Reading the interface of a minibinder, edit by edit

The target, a carboxymuconolactone decarboxylase-like domain-containing protein from Pseudomonadota: MSRLTPLDPAKLDPATAALYNQLLQDYGPYANMLSAFAPRPPALKHFFSYLVQSREDGLISPRHLEIALLTASKAHACHYCVTLHTPKLAAHGISQEAIDRLLEPQVPGLDEQDLAVRDYAVLVTLTPAQVSDEFYRKLQSFFSEEQIVELTIRIALCSFFKRFNEALEVPQEDVVALELEHGAA

The starting minibinder: HEEAKKPKTVEEFAKWLKDNKDKAKELLRELAEKYPKQRDWFLENVRRLDSMSDQEIRQLAIVIQIFYLR

Predicted starting complex, target first:
């Protein structure tokens, strides 16, 4: 159970209720996290509008994005995040063995670009000041500056949501609903 | 051959760091030399290694495997 008062959508002012319902349709069944943000409509609007736009832009492939996000989730031990991103990554053809070994030095089925994304997610999550020049040049060989900025934002936001959700005890989302939505996409 | 056996998993590497702190400090000092911009960070971990919790050592293993095992 969340530390917050359970959301009653009927008690939201009309503009916030419309935004909440639109985000449920546009971004997916994150009802628990969306409910937790609803007391602050500006945050609900701007954070999730960016996430919808990021998905629509497709600047980072879904495979690379989910490698990064599941890696970050595992690195900072966020159970909510791991449960959320495991089925998303599986939907992009990554074996269960690779998912289980995602933090290991070698991961079956991941190529060098995949591993660079994995390593970057570790560094940004755990020790962002220690991205070496050598590693950054490798990243630049695979990705444009625009892609690196987007990837960095998405990894950092994973840590932001981890802190938010843990501090407020936001419940896990319905994993079955997440898999159905990603399988349709 | 005096090369340390390379761990295959993060758990093995974390255990090696915990069980072999003198050699782990030597490794960190070597990495500090190899990565000058990360030197202070590696040397701080040398200073902290003896007082690290098991979780801190595991996080260290996850990070330094990027510099050492890959």
């Amino acid at each position: 159970m969340s530390r917050l008062t359970p959301l009653d959508p009927a008690k939201l002012d009309p503009a916030t209720a419309a935004l909440y319902n639109q985000l449920l349709q546009d971004y997916g069944p994150y009802a628990n996290m969306l409910s937790a943000f609803a007391p602050r409509p500006p945050a609900l609007k701007h954070f999730f509008s960016y996430l919808v736009q990021s998905r629509e832009d497709g600047l980072i492939s879904p495979r690379h994005l989910e490698i990064a996000l599941l890696t970050a989730s595992k690195a900072h031990a966020c159970h909510y995040c791991v449960t959320l991103h495991t089925p998303k990554l599986a939907a992009h053809g990554i074996s269960q063995e690779a998912i289980d070994r995602l933090l290991e030095p070698q991961v079956p089925g991941l190529d060098e670009q995949d591993l660079a994304v994995r390593d970057y997610a570790v560094l940004v999550t755990l020790t962002p000041a220690q991205v070496s020049d050598e590693f950054y040049r490798k990243l630049q060989s695979f990705f444009s500056e625009e892609q690196i900025v987007e990837l960095t934002i998405r990894i950092a936001l994973c840590s932001f949501f981890k802190r938010f959700n843990e501090a407020l005890e936001v419940p896990q989302e319905d994993v079955v609903a997440l898999e159905l939505e990603h399988g349709a996409a | 051959h005096e090369e340390a056996k390379k761990p295959k998993t993060v758990e093995e590497f974390a255990k090696w760091l915990k069980d072999n702190k003198d050699k782990a400090k030597e490794l960190l000092r070597e990495l500090a030399e190899k990565y000058p911009k990360q030197r202070d960070w590696f040397l701080e971990n040398v200073r902290r290694l003896d007082s690290m919790s098991d979780q801190e050592i595991r996080q260290l293993a996850i990070v330094i495997q990027i510099f050492y095992l890959r």

The site on the target includes a helix end at Lys74 to Ala77, a loop at Leu103 to Pro105, a helical face bearing Arg118, Asp119, Val122, Leu123 and Leu126, and a loop with Thr127, Gln130 and Ser132. The binder presents mainly its fifth helix. Residues numbered up to 70 here are the binder's, and all higher ones are the target's.

All structures and outcomes are computed predictions, untested by experiment. Each step edits the reference, meaning the best design so far.

We begin with p.Arg70Leu, which is predicted to shift binding unfavorably. Arg70, at the binder's tip, forms a salt bridge with target Asp119 and rests on Leu115, though near the like charges of Arg118 and Lys138. Leucine only grazes Ser132 and Lys138, and binder Tyr35 loses its hydrogen bond to Glu134. The lost attractions probably outweigh any relief from repulsion.

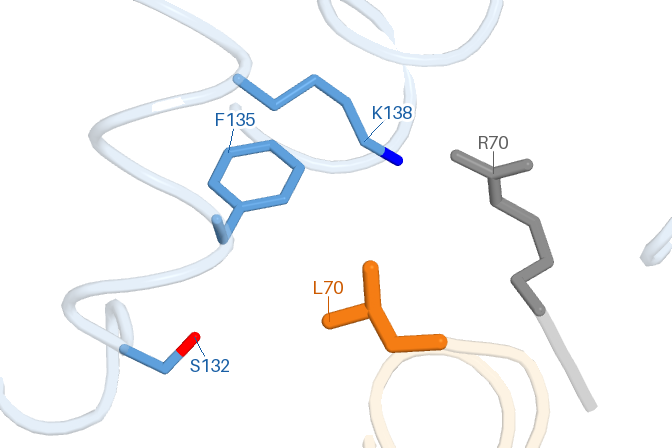
The edit p.Arg70Leu near target Ser132, Phe135 and Lys138, with the old binder laid onto the new pose, the old side chain gray, the new orange and target residues blue. In every panel, a dashed line is a polar contact in that particular model; the discussion ignores those that don't recur across predictions.

Introduced into the reference, p.Glu11Gln/p.Tyr35Ser/p.Leu69Met produces a predicted loss in binding. Position 11 makes no lasting contact either way, and methionine lies on target Pro105 as leucine does. Serine, however, gives up the contacts of loop residue Tyr35 with Ser132 and Glu134. That shortening is a plausible cause, though it is not tested alone.

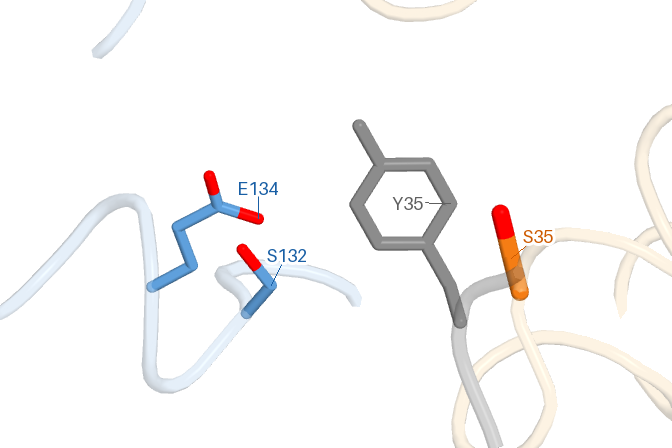
The edit p.Tyr35Ser with target Ser132 and Glu134.

Next, p.Gln65Trp/p.Ile66Phe seems to hurt predicted binding badly. In the fifth helix, Gln65 hydrogen-bonds to the backbone of target Leu103, and Ile66 sits against Asp119, Val122 and Leu123. The variant cannot be placed reliably, so crowding by the large rings is only a guess.

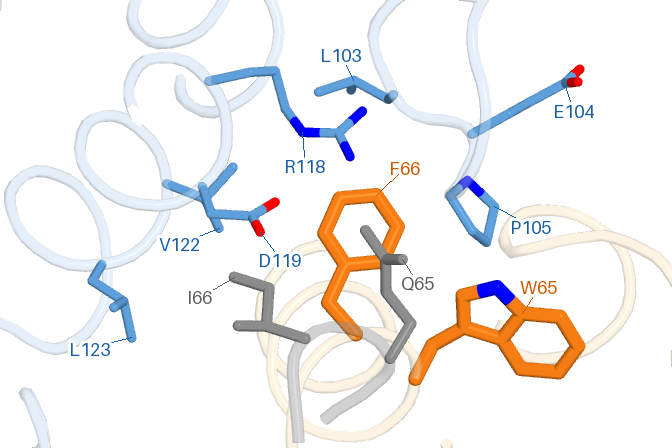
The edits p.Gln65Trp/p.Ile66Phe with target Leu103 to Pro105, Asp119, Val122 and Leu123.

The p.Gln59Arg variant is predicted to bind more strongly than the reference. Gln59, in the same helix, just brushes target Ala75 and Leu126, and arginine finds no consistent partner, so the contacts do not explain the gain. The edit is carried forward.

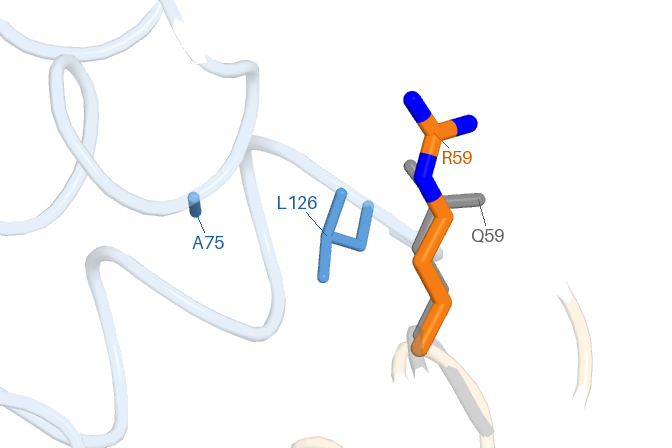
The edit p.Gln59Arg with target Ala75 and Leu126.

The predicted consequence of p.Lys37Glu/p.Gln38His/p.Arg59Gln is strengthened binding. In the binder's loop, Glu37 gives up lysine's salt bridge to target Asp133, while His38 adds a hydrogen bond to Gln130. The restored Gln59 now lies on Leu126. The pose shifts: binder Val10 leaves Glu104, but Gln55 hydrogen-bonds to the backbone of His76, and Arg58 to that of Lys74 and Ala75. The new seating may matter more than any single edit. This design becomes the reference.

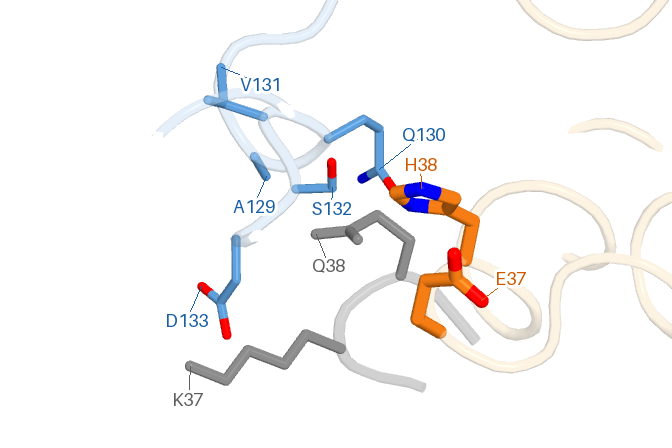
The edits p.Lys37Glu/p.Gln38His with target Gln130, Ser132 and Asp133.

Placed in this reference, p.Gln55Leu/p.Arg58Ser/p.Phe67Val shifts predicted binding sharply for the worse. Leucine cannot make the side-chain hydrogen bond of Gln55, and serine lacks the reach of Arg58. Phe67, also in the fifth helix, now covers target Asp119, Val122 and Leu123, whereas valine reaches only Leu123. Any of these losses could contribute.

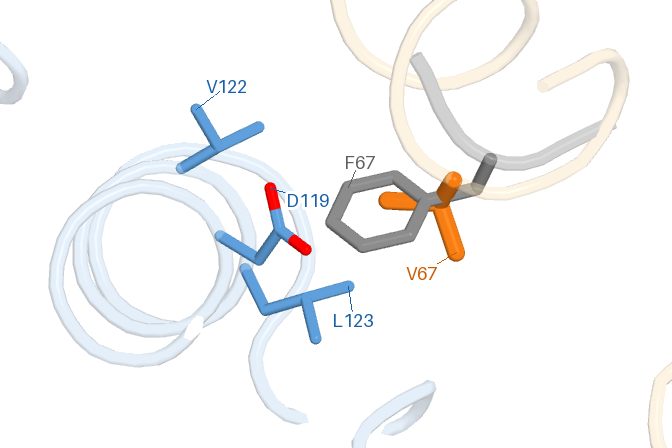
The edit p.Phe67Val with target Asp119, Val122 and Leu123.

Introducing p.Gln65His/p.Phe67Trp/p.Arg70Phe produces a large predicted loss. Histidine keeps the contact with target Pro105, and position 70 is now without a stable partner as either residue. Tryptophan, although larger than phenylalanine, retains only Leu123, which suggests a poor fit.

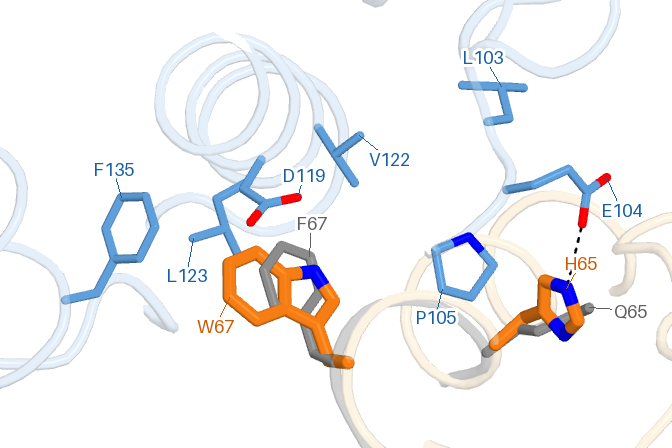
The edits p.Gln65His/p.Phe67Trp with target Pro105, Asp119, Val122 and Leu123.

At a glance, p.His38Glu/p.Arg58Gly/p.Gln59Glu seems very harmful to modelled binding. Glu59 stays on target Leu126, but Glu38 loses the hydrogen bond to Gln130, and glycine removes the bonds to Lys74 and Ala75. Binder Trp41, in the fourth helix, also parts from Thr127. Glycine may additionally loosen its own helix.

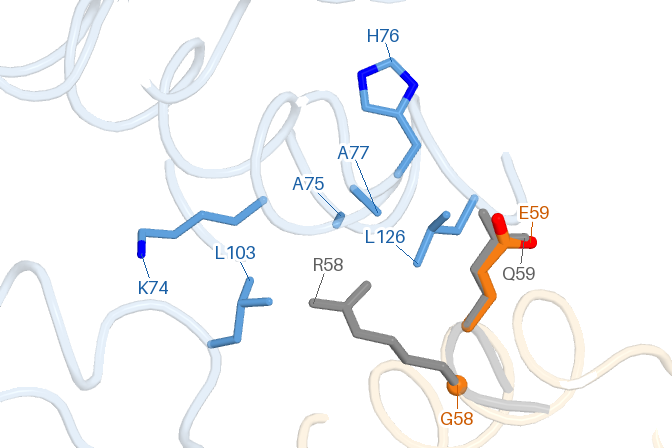
The edits p.Arg58Gly/p.Gln59Glu with target Lys74 to Ala77 and Leu126.

It seems from the prediction that p.Gln65Lys/p.Phe67Tyr/p.Arg70Met binds far less strongly than the reference. The edits replace side chains touching target Pro105 and the patch around Val122, along with the free Arg70. No dependable pose emerges, so new contacts offer no explanation.

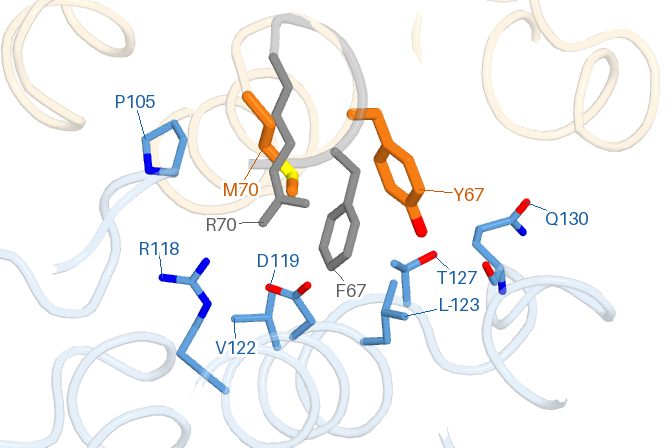
The edits p.Phe67Tyr/p.Arg70Met near target Asp119, Val122 and Leu123, with the variant laid onto the earlier pose.

For p.Gln59Leu/p.Phe67Leu, the expected consequence is weakened binding. Leu59 keeps target Leu126, while Leu67 holds Asp119 and Leu123 but misses Val122. Binder Trp41 and Gln55 lose their hydrogen bonds too. Hydrophobic character alone apparently does not preserve the fit.

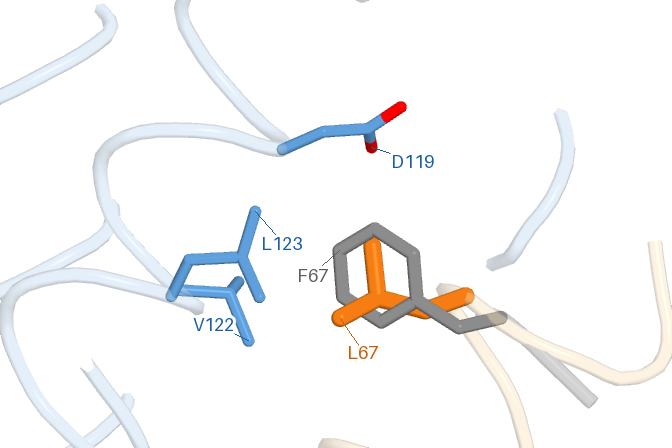
The edit p.Phe67Leu with target Asp119, Val122 and Leu123.

The pair p.Phe67Ala/p.Arg70Ile shifts predicted binding very unfavorably. The variant has no trustworthy pose. Since Arg70 has no regular partner in the reference, stripping the ring from the target's Val122 and Leu123 is the likelier cause.

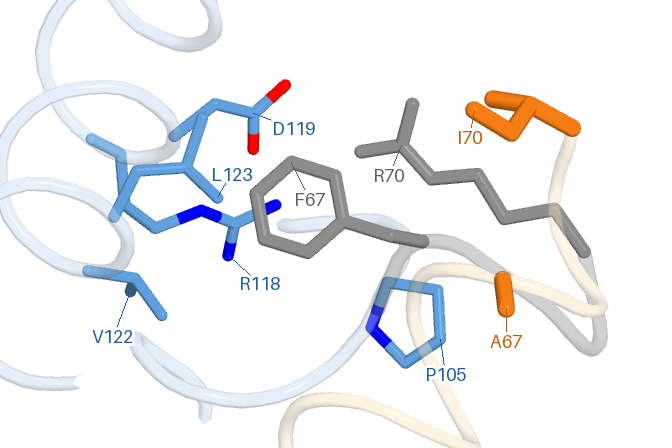
The edits p.Phe67Ala/p.Arg70Ile near target Asp119, Val122 and Leu123, with the variant laid onto the earlier pose.

Introduced alone, p.Phe67Gln produces a predicted loss in binding. Glutamine touches target Asp119 and Leu123 but not Val122, and a new contact between binder His38 and Ser132 does not compensate. This step isolates position 67 and suggests that the ring's fuller coverage matters.

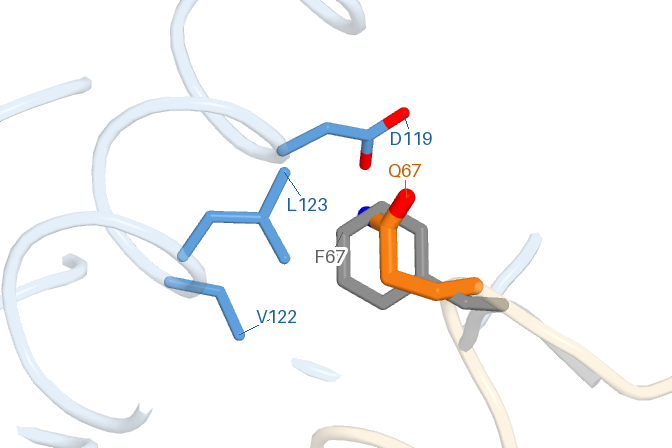
The edit p.Phe67Gln with target Asp119, Val122 and Leu123.

The edit p.Val63Met seems to hurt computed binding. Both side chains lie against target Leu126 and Thr127, but with methionine, binder Trp41 loses its hydrogen bond to Thr127. The longer chain may disturb this neighboring contact.

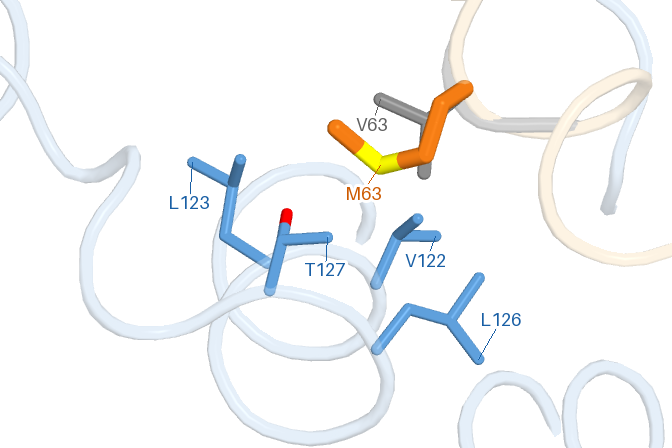
The edit p.Val63Met with target Leu126 and Thr127.

The p.Gln55Glu/p.Gln65Arg variant is predicted to bind much more strongly than the reference. Glu55 gives up the hydrogen bond to target His76 and only skims that area. Arg65 keeps Pro105 and adds a salt bridge to Glu104. Binder Val10, in the second helix, regains its packing and backbone hydrogen bond with Glu104, although Glu11 comes near that like charge. The salt bridge is an appealing explanation, but neither edit is tested alone. Both are carried forward.

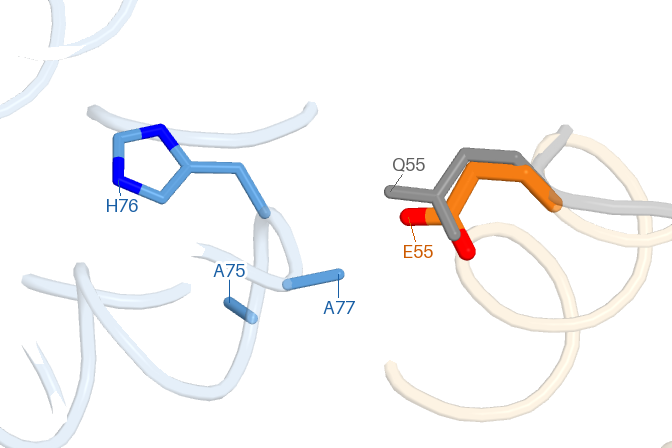
The edit p.Gln55Glu with target Ala75, His76 and Ala77.

The predicted consequence of p.Val10Ile/p.Gln59Arg/p.Arg65His is greatly weakened binding. Ile10 moves from target Glu104 to Leu103, and His65 keeps Pro105 without the salt bridge. Arg59 lies on Leu126 as glutamine does. Because that edit was favored earlier, losing the hold on Glu104 seems the likelier cause.

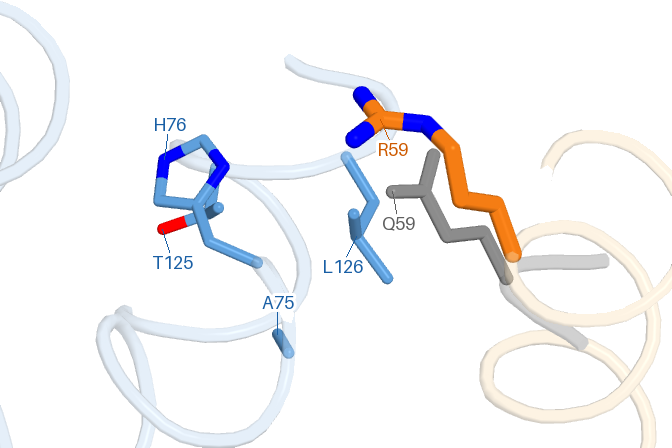
The edit p.Gln59Arg with target Ala75, His76 and Leu126.

Placed alone in the reference, p.Phe67Tyr shifts predicted binding steeply downward. Tyrosine keeps target Leu123 but leaves Asp119 and Val122. It adds only a hydroxyl, yet costs more than glutamine did in the earlier reference, so shape is a better suspect than polarity alone.

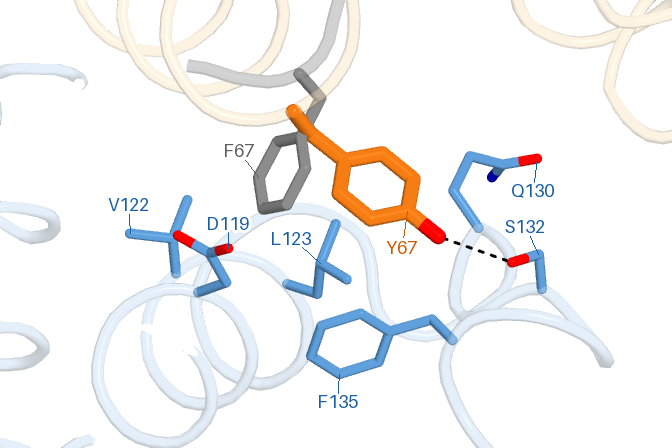
The edit p.Phe67Tyr with target Asp119, Val122 and Leu123.

Introducing p.His38Gln/p.Arg65Gln/p.Phe67Arg produces a predicted loss. Arg67 forms a salt bridge with target Asp119 and touches Leu123 and Phe135, and binder Glu37 gains a hydrogen bond to the Asp133 backbone. However, Val122 is uncovered at position 67, Gln38 lacks the hydrogen bond to Gln130, and both Gln65 and Val10 are off Glu104. The new contacts apparently fail to repay the old.

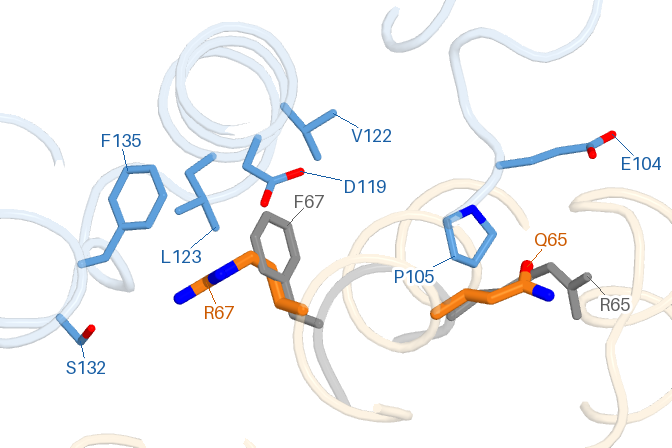
The edits p.Arg65Gln/p.Phe67Arg with target Glu104, Pro105, Asp119, Leu123 and Phe135.

The edit p.Ile62Leu seems to hurt predicted binding severely. Ile62, in the fifth helix, nests among target Leu103, Val122 and Leu126. Leucine trades Leu126 for Ala75, while binder Val10 loses Glu104 and Ile66 loses Leu103. Merely moving a branch point appears to unsettle the surrounding interface.

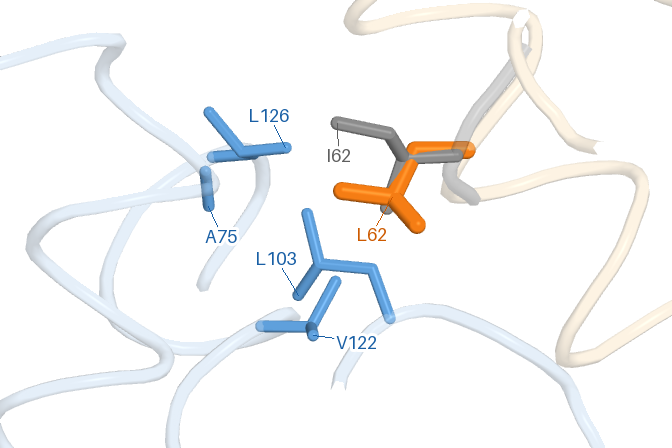
The edit p.Ile62Leu with target Ala75, Leu103, Val122 and Leu126.

The best design carries p.Lys37Glu/p.Gln38His/p.Gln55Glu/p.Gln65Arg. Its interface is modelled with confidence, and it is predicted to bind far better than the start: HEEAKKPKTVEEFAKWLKDNKDKAKELLRELAEKYPEHRDWFLENVRRLDSMSDEEIRQLAIVIRIFYLR

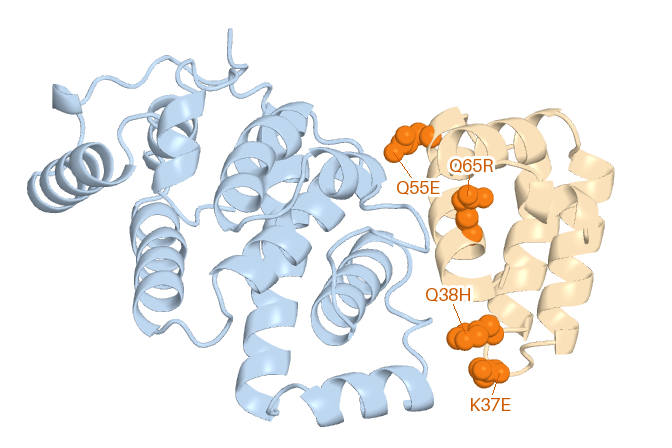
The final complex, with the target pale blue, the binder pale orange and side chains differing from the start as orange spheres.

For this target, the predictions favor a closely fitted hydrophobic center. Single edits support branched Ile62 among target Leu103, Val122 and Leu126, compact Val63 against Leu126 and Thr127, and a plain phenyl ring at 67 across Asp119, Val122 and Leu123. Ile66 adds packing beside them.

Around that center, with less direct evidence, they favor polar anchors: a long, positive Arg65 and the Val10 backbone at target Glu104, Arg58 donating hydrogen bonds to the Lys74 and Ala75 backbone, His38 at Gln130, and Trp41 at Thr127. They argue against reshaping 62, lengthening 63, replacing Phe67, placing large rings at 65 and 66 together, or combining edits that strip these anchors.